The binder, a nanobody, covers a patch of helices, strands and loops on an Immunity protein 63 domain-containing protein from Lactobacillales. This surface mixes aromatic and aliphatic side chains with charged and polar groups.

Target sequence: MSNLELQKKDLLKEIEKLGYSSLRYSIFSEEKPGEWEVVIGYNQVENLYFVYGTMDRGSVNGKHVYHTFQEAKTKFLDFLADIVIINRYYVKEGMPVNYLSPLWDDVTD

Starting nanobody: QLQLVESGGGLVQAGGSMRLSCAASRNIRTYVVGWHRQAPGKQRELVAKILGFVTEYADSVKGRFTISRDNTKNTVYLQMNSLKVEDTAVYYCAATPIDTDIEYWGQGTQVTVSS

This is the structural model for those sequences.
């Protein structure tokens, strides 16, 4: 199993543990991300990790670059938490959410 | 109890660039932080806001202004490029916790764009 495959399994385990499975994320994927998606990737030419989130139409407000997986993992999980924070704020304010998720859906009476 | 201090304003020629800083007295990760501006004789308007990596901009500044934050310094920035005379205003930093309606405001910093 490659180092990236082990790291991906670690991230998926953390996502499950945090209850973030309904969020949009991409881990070491070659595919173009959608809107409101949190991305962690690895640039094999530069030997660097990168982390970013996408907004409407897939726009990006800068990429964060790290030498270590642990730093990138921390930022990636922070951005997932930020999506939860942002959408709970939208619900509080009566604003449209980025997408539907049980983490901010009002499913109670 | 949250204090916000703006800096970086001044005089700049049209077409120029300027970066404003908003330094917070404590961690503002769970705050919606925005830059607002008020030109003489006009209502205060939202320019840009940020929460996490998500940003929003007024139509009048899209493509020219960029809001960003540095959590290690508890600071939010407004990078202003391709400045126009119409951007002349006092710029205010405002922060609101996501779970309350309490707004905190800085003192403002003057930006003057000369032709």
């Amino acid at each position: 199993m490659s180092n990236l495959e082990l790291q991906k399994k670690d991230l998926l385990k953390e996502i499950e543990k945090l209850g973030y499975s309904s969020l949009r994320y991409s881990i070491f994927s070659e595919e173009k991300p959608g809107e409101w998606e949190v991305v962690i990737g690895y640039n094999q030419v530069e030997n660097l990790y990168f982390v970013y989130g996408t907004m409407d139409r897939g726009s990006v407000n800068g990429k964060h670059v790290y030498h270590t997986f642990q730093e990138a993992k921390t930022k990636f999980l922070d951005f997932l938490a930020d999506i939860v924070i942002i959408n709970r704020y939208y619900v509080k304010e009566g604003m449209p959410v980025n997408y539907l998720s049980p983490l901010w859906d009002d499913v109670t009476d | 109890q949250l204090q916000l201090v703006e800096s970086g304003g001044g005089l700049v020629q049209a077409g120029g660039s300027m970066r404003l800083s908003c330094a917070a007295s404590r961690n503002i990760r769970t705050y919606v932080v925005g830059w607002h501006r008020q030109a003489p004789g006009k209502q205060r308007e939202l320019v840009a806001k940020i929460l996490g990596f998500v940003t929003e901009y007024a139509d009048s500044v899209k493509g020219r202004f960029t809001i960003s934050r540095d959590n290690t310094k508890n600071t939010v920035y407004l990078q202003m490029n391709s400045l126009k005379v119409e951007d002349t205003a006092v710029y205010y930093c405002a922060a609101t916790p996501i779970d309350t309606d309490i707004e905190y405001w800085g003192q403002g910093t003057q930006v003057t764009v000369s032709s």

Numbering is sequential along each chain, with no antibody scheme. Structures and binding effects alike are computed rather than measured, and may be mistaken. Each mutant of the binder is made from, and compared with, the best version so far, called the working design.

## Mutant 1: Y57W

Would dropping Y57W mean missing a better binder?

Prediction: No, it binds about the same. The CDR2 tyrosine only grazes target N61, and tryptophan finds no lasting partner, so the larger ring seems to add little. The starting nanobody remains the working design.

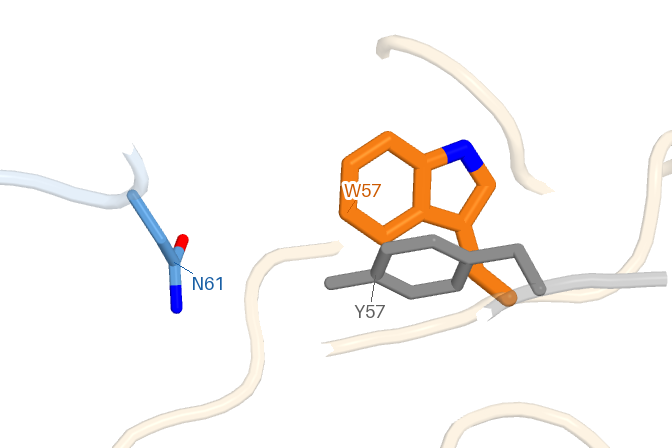
Y57W beside target N61, with the old side chain gray, the new one orange and target residues blue. Throughout, dashed lines are the polar contacts of just the one model drawn; a bond that most other predictions lack is treated as absent in the text.

## Mutant 2: R29Y

Does R29Y tighten or loosen the modelled complex?

Prediction: It loosens it greatly. In CDR1, arginine forms salt bridges with target D78 and D82 and a hydrogen bond to the D78 backbone. With tyrosine, the binder cannot be placed reliably, plausibly because a neutral ring cannot replace that charge pairing.

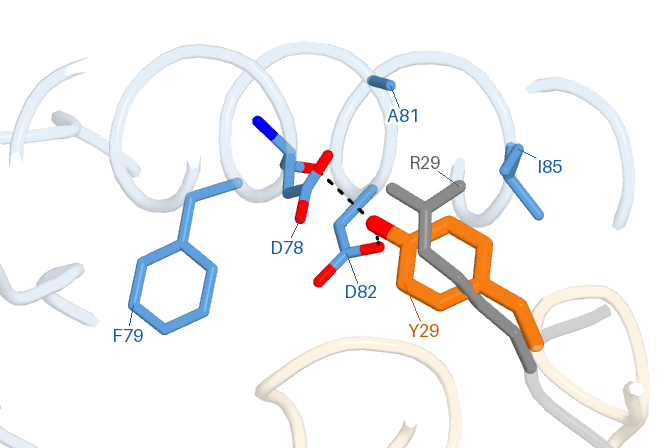
R29Y near target D78, D82 and I85.

## Mutant 3: R29N and E56W

Do R29N and E56W make the binder less effective?

Prediction: Yes, less effective. Asparagine gives up the salt bridges to target D78 and D82. In CDR2, tryptophan rests against target M95, whereas glutamate only brushed target Y90. The lost charge pairing is a likely cause, though this mutant cannot separate the two mutations.

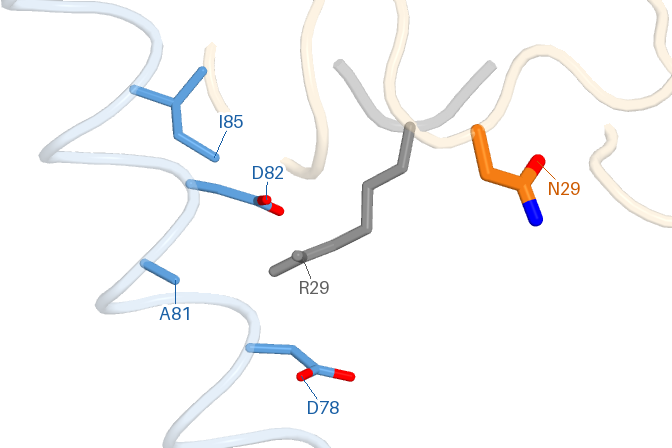
R29N near target D78, A81, D82 and I85.

## Mutant 4: L51Q

What is the verdict on L51Q: tighter, looser or the same?

Prediction: Tighter. The CDR2 leucine lay against target I86 and Y89. Glutamine lies against target I85 and I86 and hydrogen-bonds to target D82, suggesting that an amide suits this border between nonpolar and acidic surface. L51Q joins the working design.

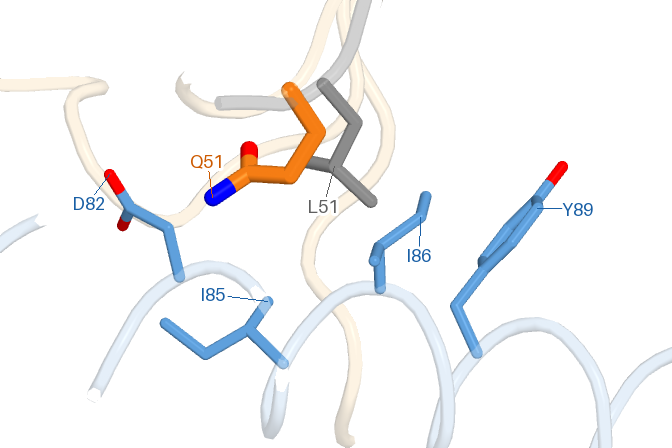
L51Q with target D82, I85, I86 and Y89.

## Mutant 5: F53I and V54Y

Would F53I and V54Y strengthen the binder's grip?

Prediction: No, they weaken it severely. In CDR2, binder F53 nestles among target V38, G53, T54, F79 and I83, while binder V54 meets target W36. The mutant has no dependable docking position. Isoleucine may fill the ring's pocket poorly, or tyrosine may crowd its neighbours.

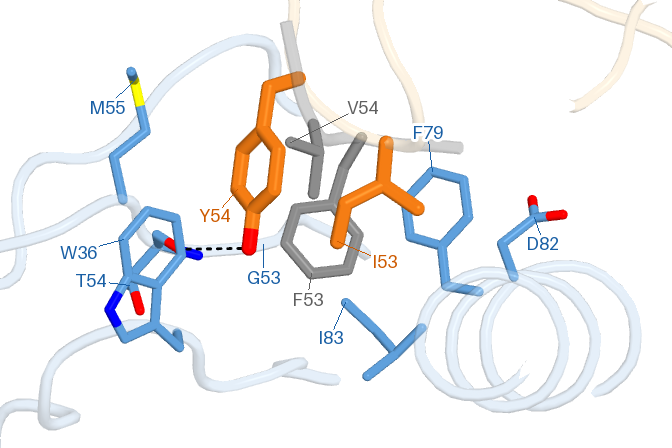
F53I and V54Y near target W36, G53, F79 and I83.

## Mutant 6: G52A and V54I

Would passing over G52A and V54I cost us a better binder?

Prediction: No, binding is about the same. Alanine presses on target F79 and D82, which glycine hardly reached, and isoleucine keeps target W36 while adding I86. Binder Q51 loses its hydrogen bond, however, perhaps offsetting the gains. Neither mutation is kept.

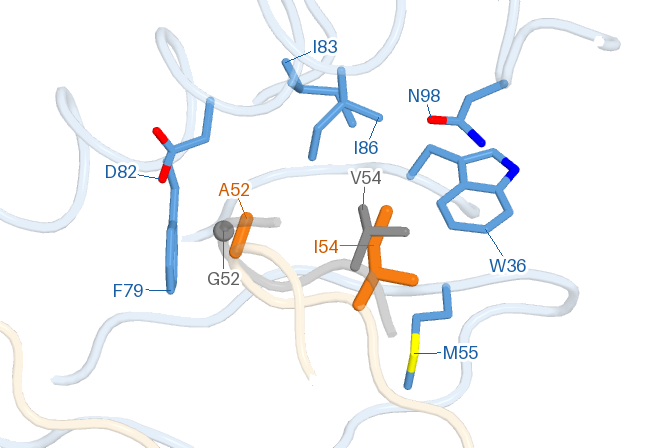
G52A and V54I with target W36, F79, D82 and I86.

## Mutant 7: R29H and F53L

Do R29H and F53L tighten or loosen the complex?

Prediction: They loosen it sharply. No credible arrangement emerges. Mostly neutral histidine probably cannot maintain arginine's salt bridge to target D82, and leucine offers target V38, F79 and I83 less surface than phenylalanine. Either or both could be responsible.

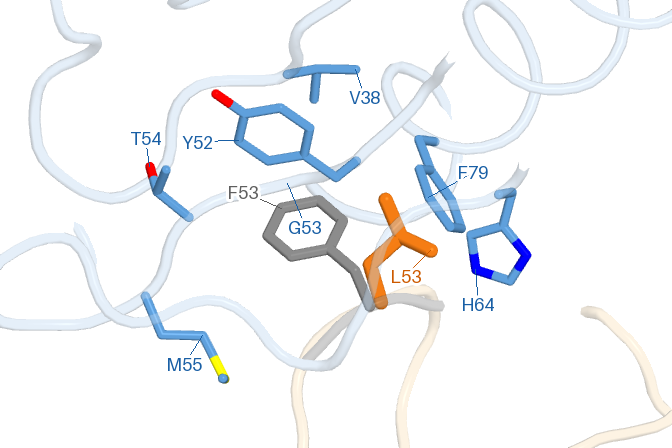
F53L, laid onto the earlier design's pose, near target V38, G53 and F79.

## Mutant 8: D99Y

Does D99Y render the binder less effective?

Prediction: Yes, it does. The CDR3 aspartate only skimmed target K92, whereas tyrosine settles against target Y90 and M95. The binder also shifts, trading contacts elsewhere, so new local packing need not improve the whole interface.

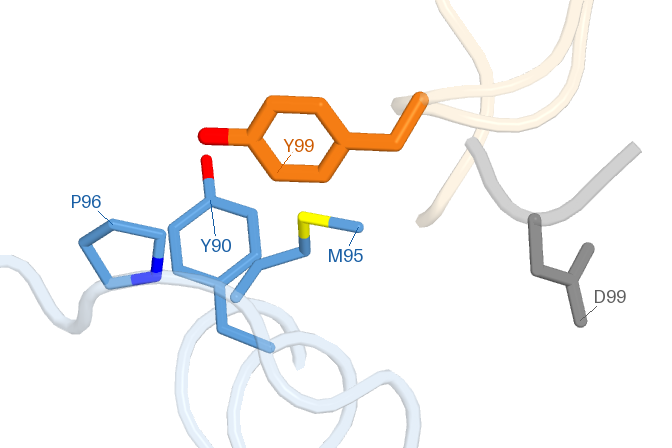
D99Y near target Y90, M95 and P96, with the earlier binder laid onto the mutant's pose.

## Mutant 9: P97L and I102P

With P97L and I102P, is binding tighter, looser or the same?

Prediction: Tighter. In CDR3, position 97 exchanges a backbone hydrogen bond to target K92 for leucine packing against target Y89. Binder position 102 has no stable contact before or after, though proline might restrain the loop.

The binder shifts, with several of the same contact changes as for D99Y, so those alone cannot explain the gain. Neither mutation can claim sole credit, and both enter the working design.

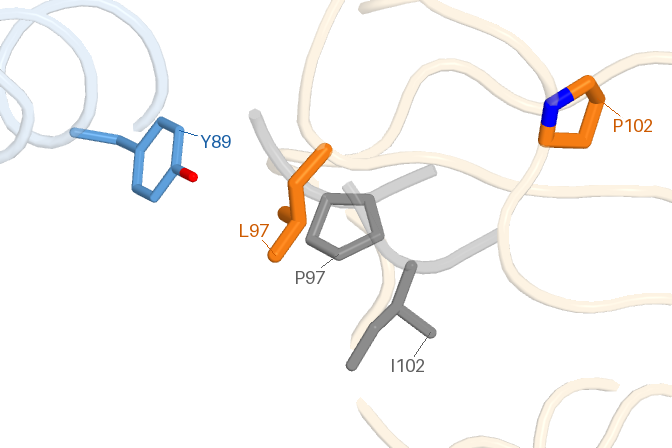
P97L and I102P with target Y89, the earlier binder laid onto the mutant's pose.

## Mutant 10: G52L

Would G52L give the binder a firmer hold?

Prediction: No, a far weaker one. Glycine sits just within reach of target F79, D82 and I86. With leucine, the model cannot settle on a placement, suggesting too little room or a CDR2 backbone shape that favors glycine.

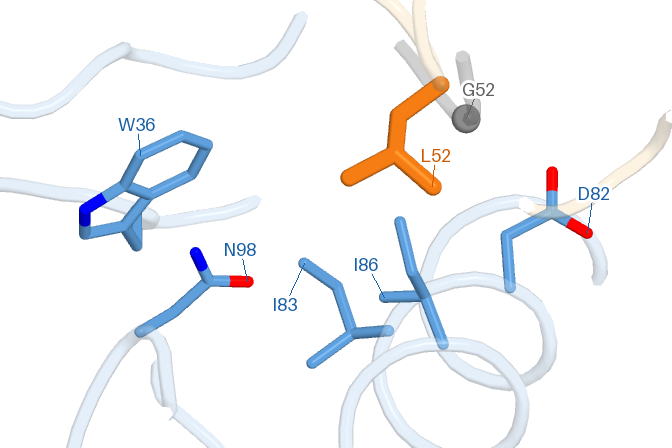
G52L near target W36, D82, I83 and I86.

## Mutant 11: T55R

Would leaving out T55R mean overlooking a better binder?

Prediction: Yes, it binds better. Threonine had no consistent partner. Arginine forms a salt bridge with target D56 and hydrogen-bonds to the backbone of target G58, N61 and G62, while its own backbone bonds to target D56 and R57. A long, positive hydrogen-bond donor appears well suited to this loop's acid and carbonyl groups. T55R is carried forward.

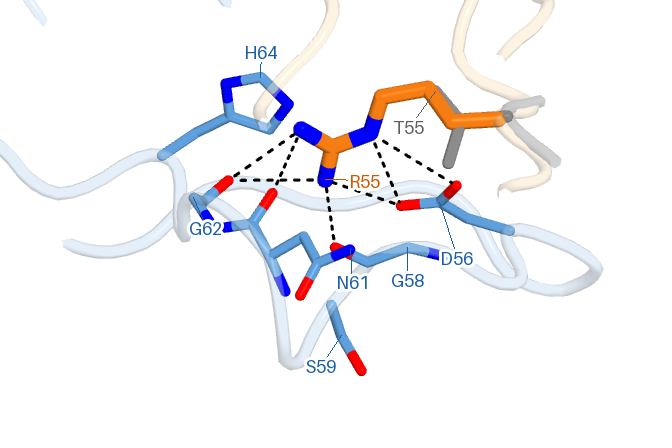
T55R with target D56, G58, N61 and G62.

## Mutant 12: T30E

In the model, does T30E tighten or loosen the complex?

Prediction: It loosens it greatly. Both side chains touch target Y89 from CDR1, so the local contact does not explain the drop. Elsewhere, binder R55 loses its hold on target D56, which may contribute, as may adding negative charge near an acidic helix.

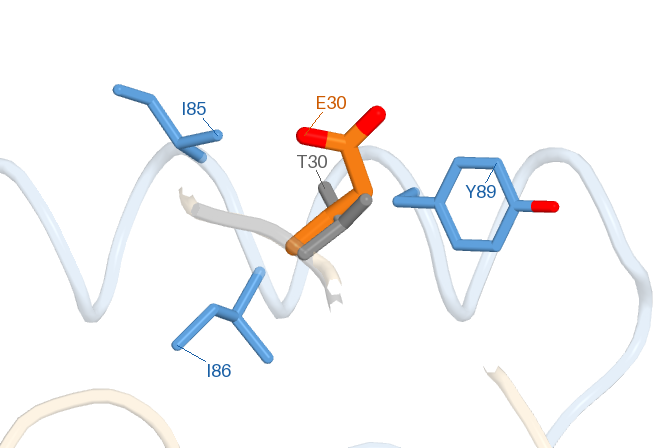
T30E beside target I85, I86 and Y89.

## Mutant 13: R29G

Is the binder less effective with R29G?

Prediction: Yes, far less. Arginine was pairing with target D78 and D82 and leaning on target I85. Glycine has no side chain for either job, which probably explains why no trustworthy complex forms in the model.

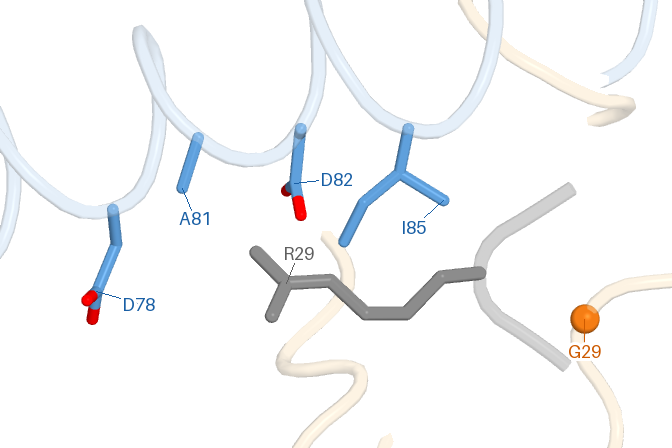
R29G near target D78, D82 and I85.

## Mutant 14: R55I

How does R55I leave binding: tighter, looser or the same?

Prediction: Looser. Isoleucine touches target N61 and bonds to it through the backbone, but arginine's salt bridge to target D56 and its wider hydrogen-bond network disappear. Like threonine, it seems to lack the reach and charge this loop favors.

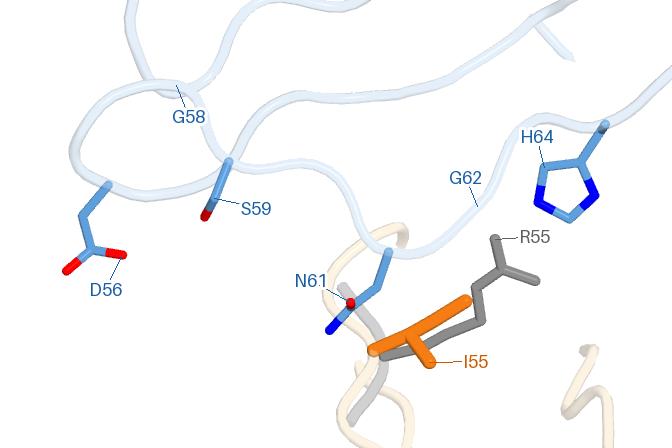
R55I with target D56, G58, N61 and G62.

## Mutant 15: G52S

Would G52S strengthen the grip on the target?

Prediction: No, it weakens it drastically. Serine presses against target D82, where glycine made only glancing contact with that residue and target I86. These contacts do not explain such a loss. Nor is size a sufficient answer, since alanine was tolerated, albeit alongside V54I and before the binder shifted.

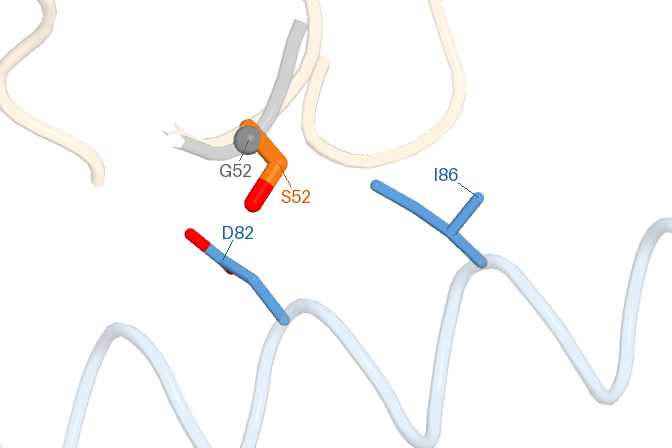
G52S beside target D82 and I86.

## Mutant 16: R29N

Would discarding R29N mean losing a better binder?

Prediction: No, binding declines steeply. Without arginine's salt bridges to target D78 and D82, the binder finds no reliable position. Asparagine is short and neutral, and its effect alone supports the suspicion that it also hurt when paired with E56W.

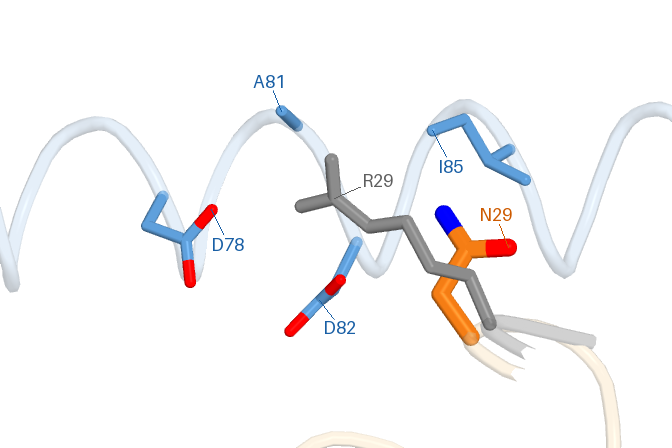
R29N, laid onto the earlier design's pose, near target D78, D82 and I85.

## What the target wants

The best design carries L51Q, T55R, P97L and I102P. It is predicted to bind far better than the starting nanobody, with moderate confidence in the modelled interface.

Final sequence: QLQLVESGGGLVQAGGSMRLSCAASRNIRTYVVGWHRQAPGKQRELVAKIQGFVREYADSVKGRFTISRDNTKNTVYLQMNSLKVEDTAVYYCAATLIDTDPEYWGQGTQVTVSS

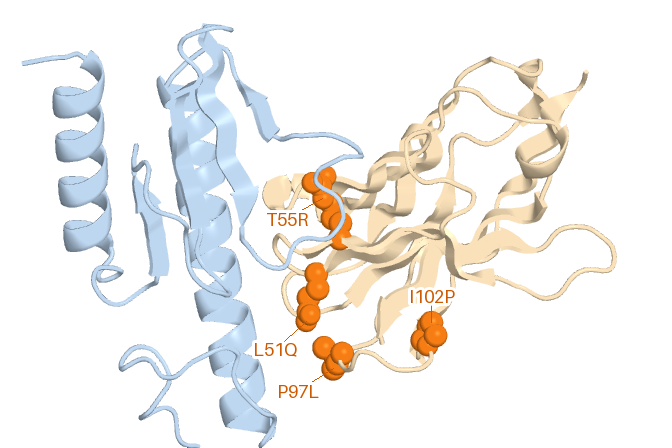
The whole final complex, with the target pale blue, the binder pale orange and side chains that differ from the start as orange spheres.

The predictions favor two binder arginines: R29 against the target's helical acids D78 and D82, and R55 along the target loop from D56 to G62. They also favor keeping binder F53 among target W36, V38, F79 and I83, although it was only ever replaced alongside another mutation.

Glutamine suits binder position 51, where it ends up touching target I86 and hydrogen-bonding to target Y90. Aliphatic side chains fit binder position 54, against target W36, and position 97, against target Y89, though the support for L97 comes jointly with P102.

The predictions argue against removing either arginine, placing glutamate at binder position 30 or tyrosine at 99, and replacing binder G52 with leucine or serine.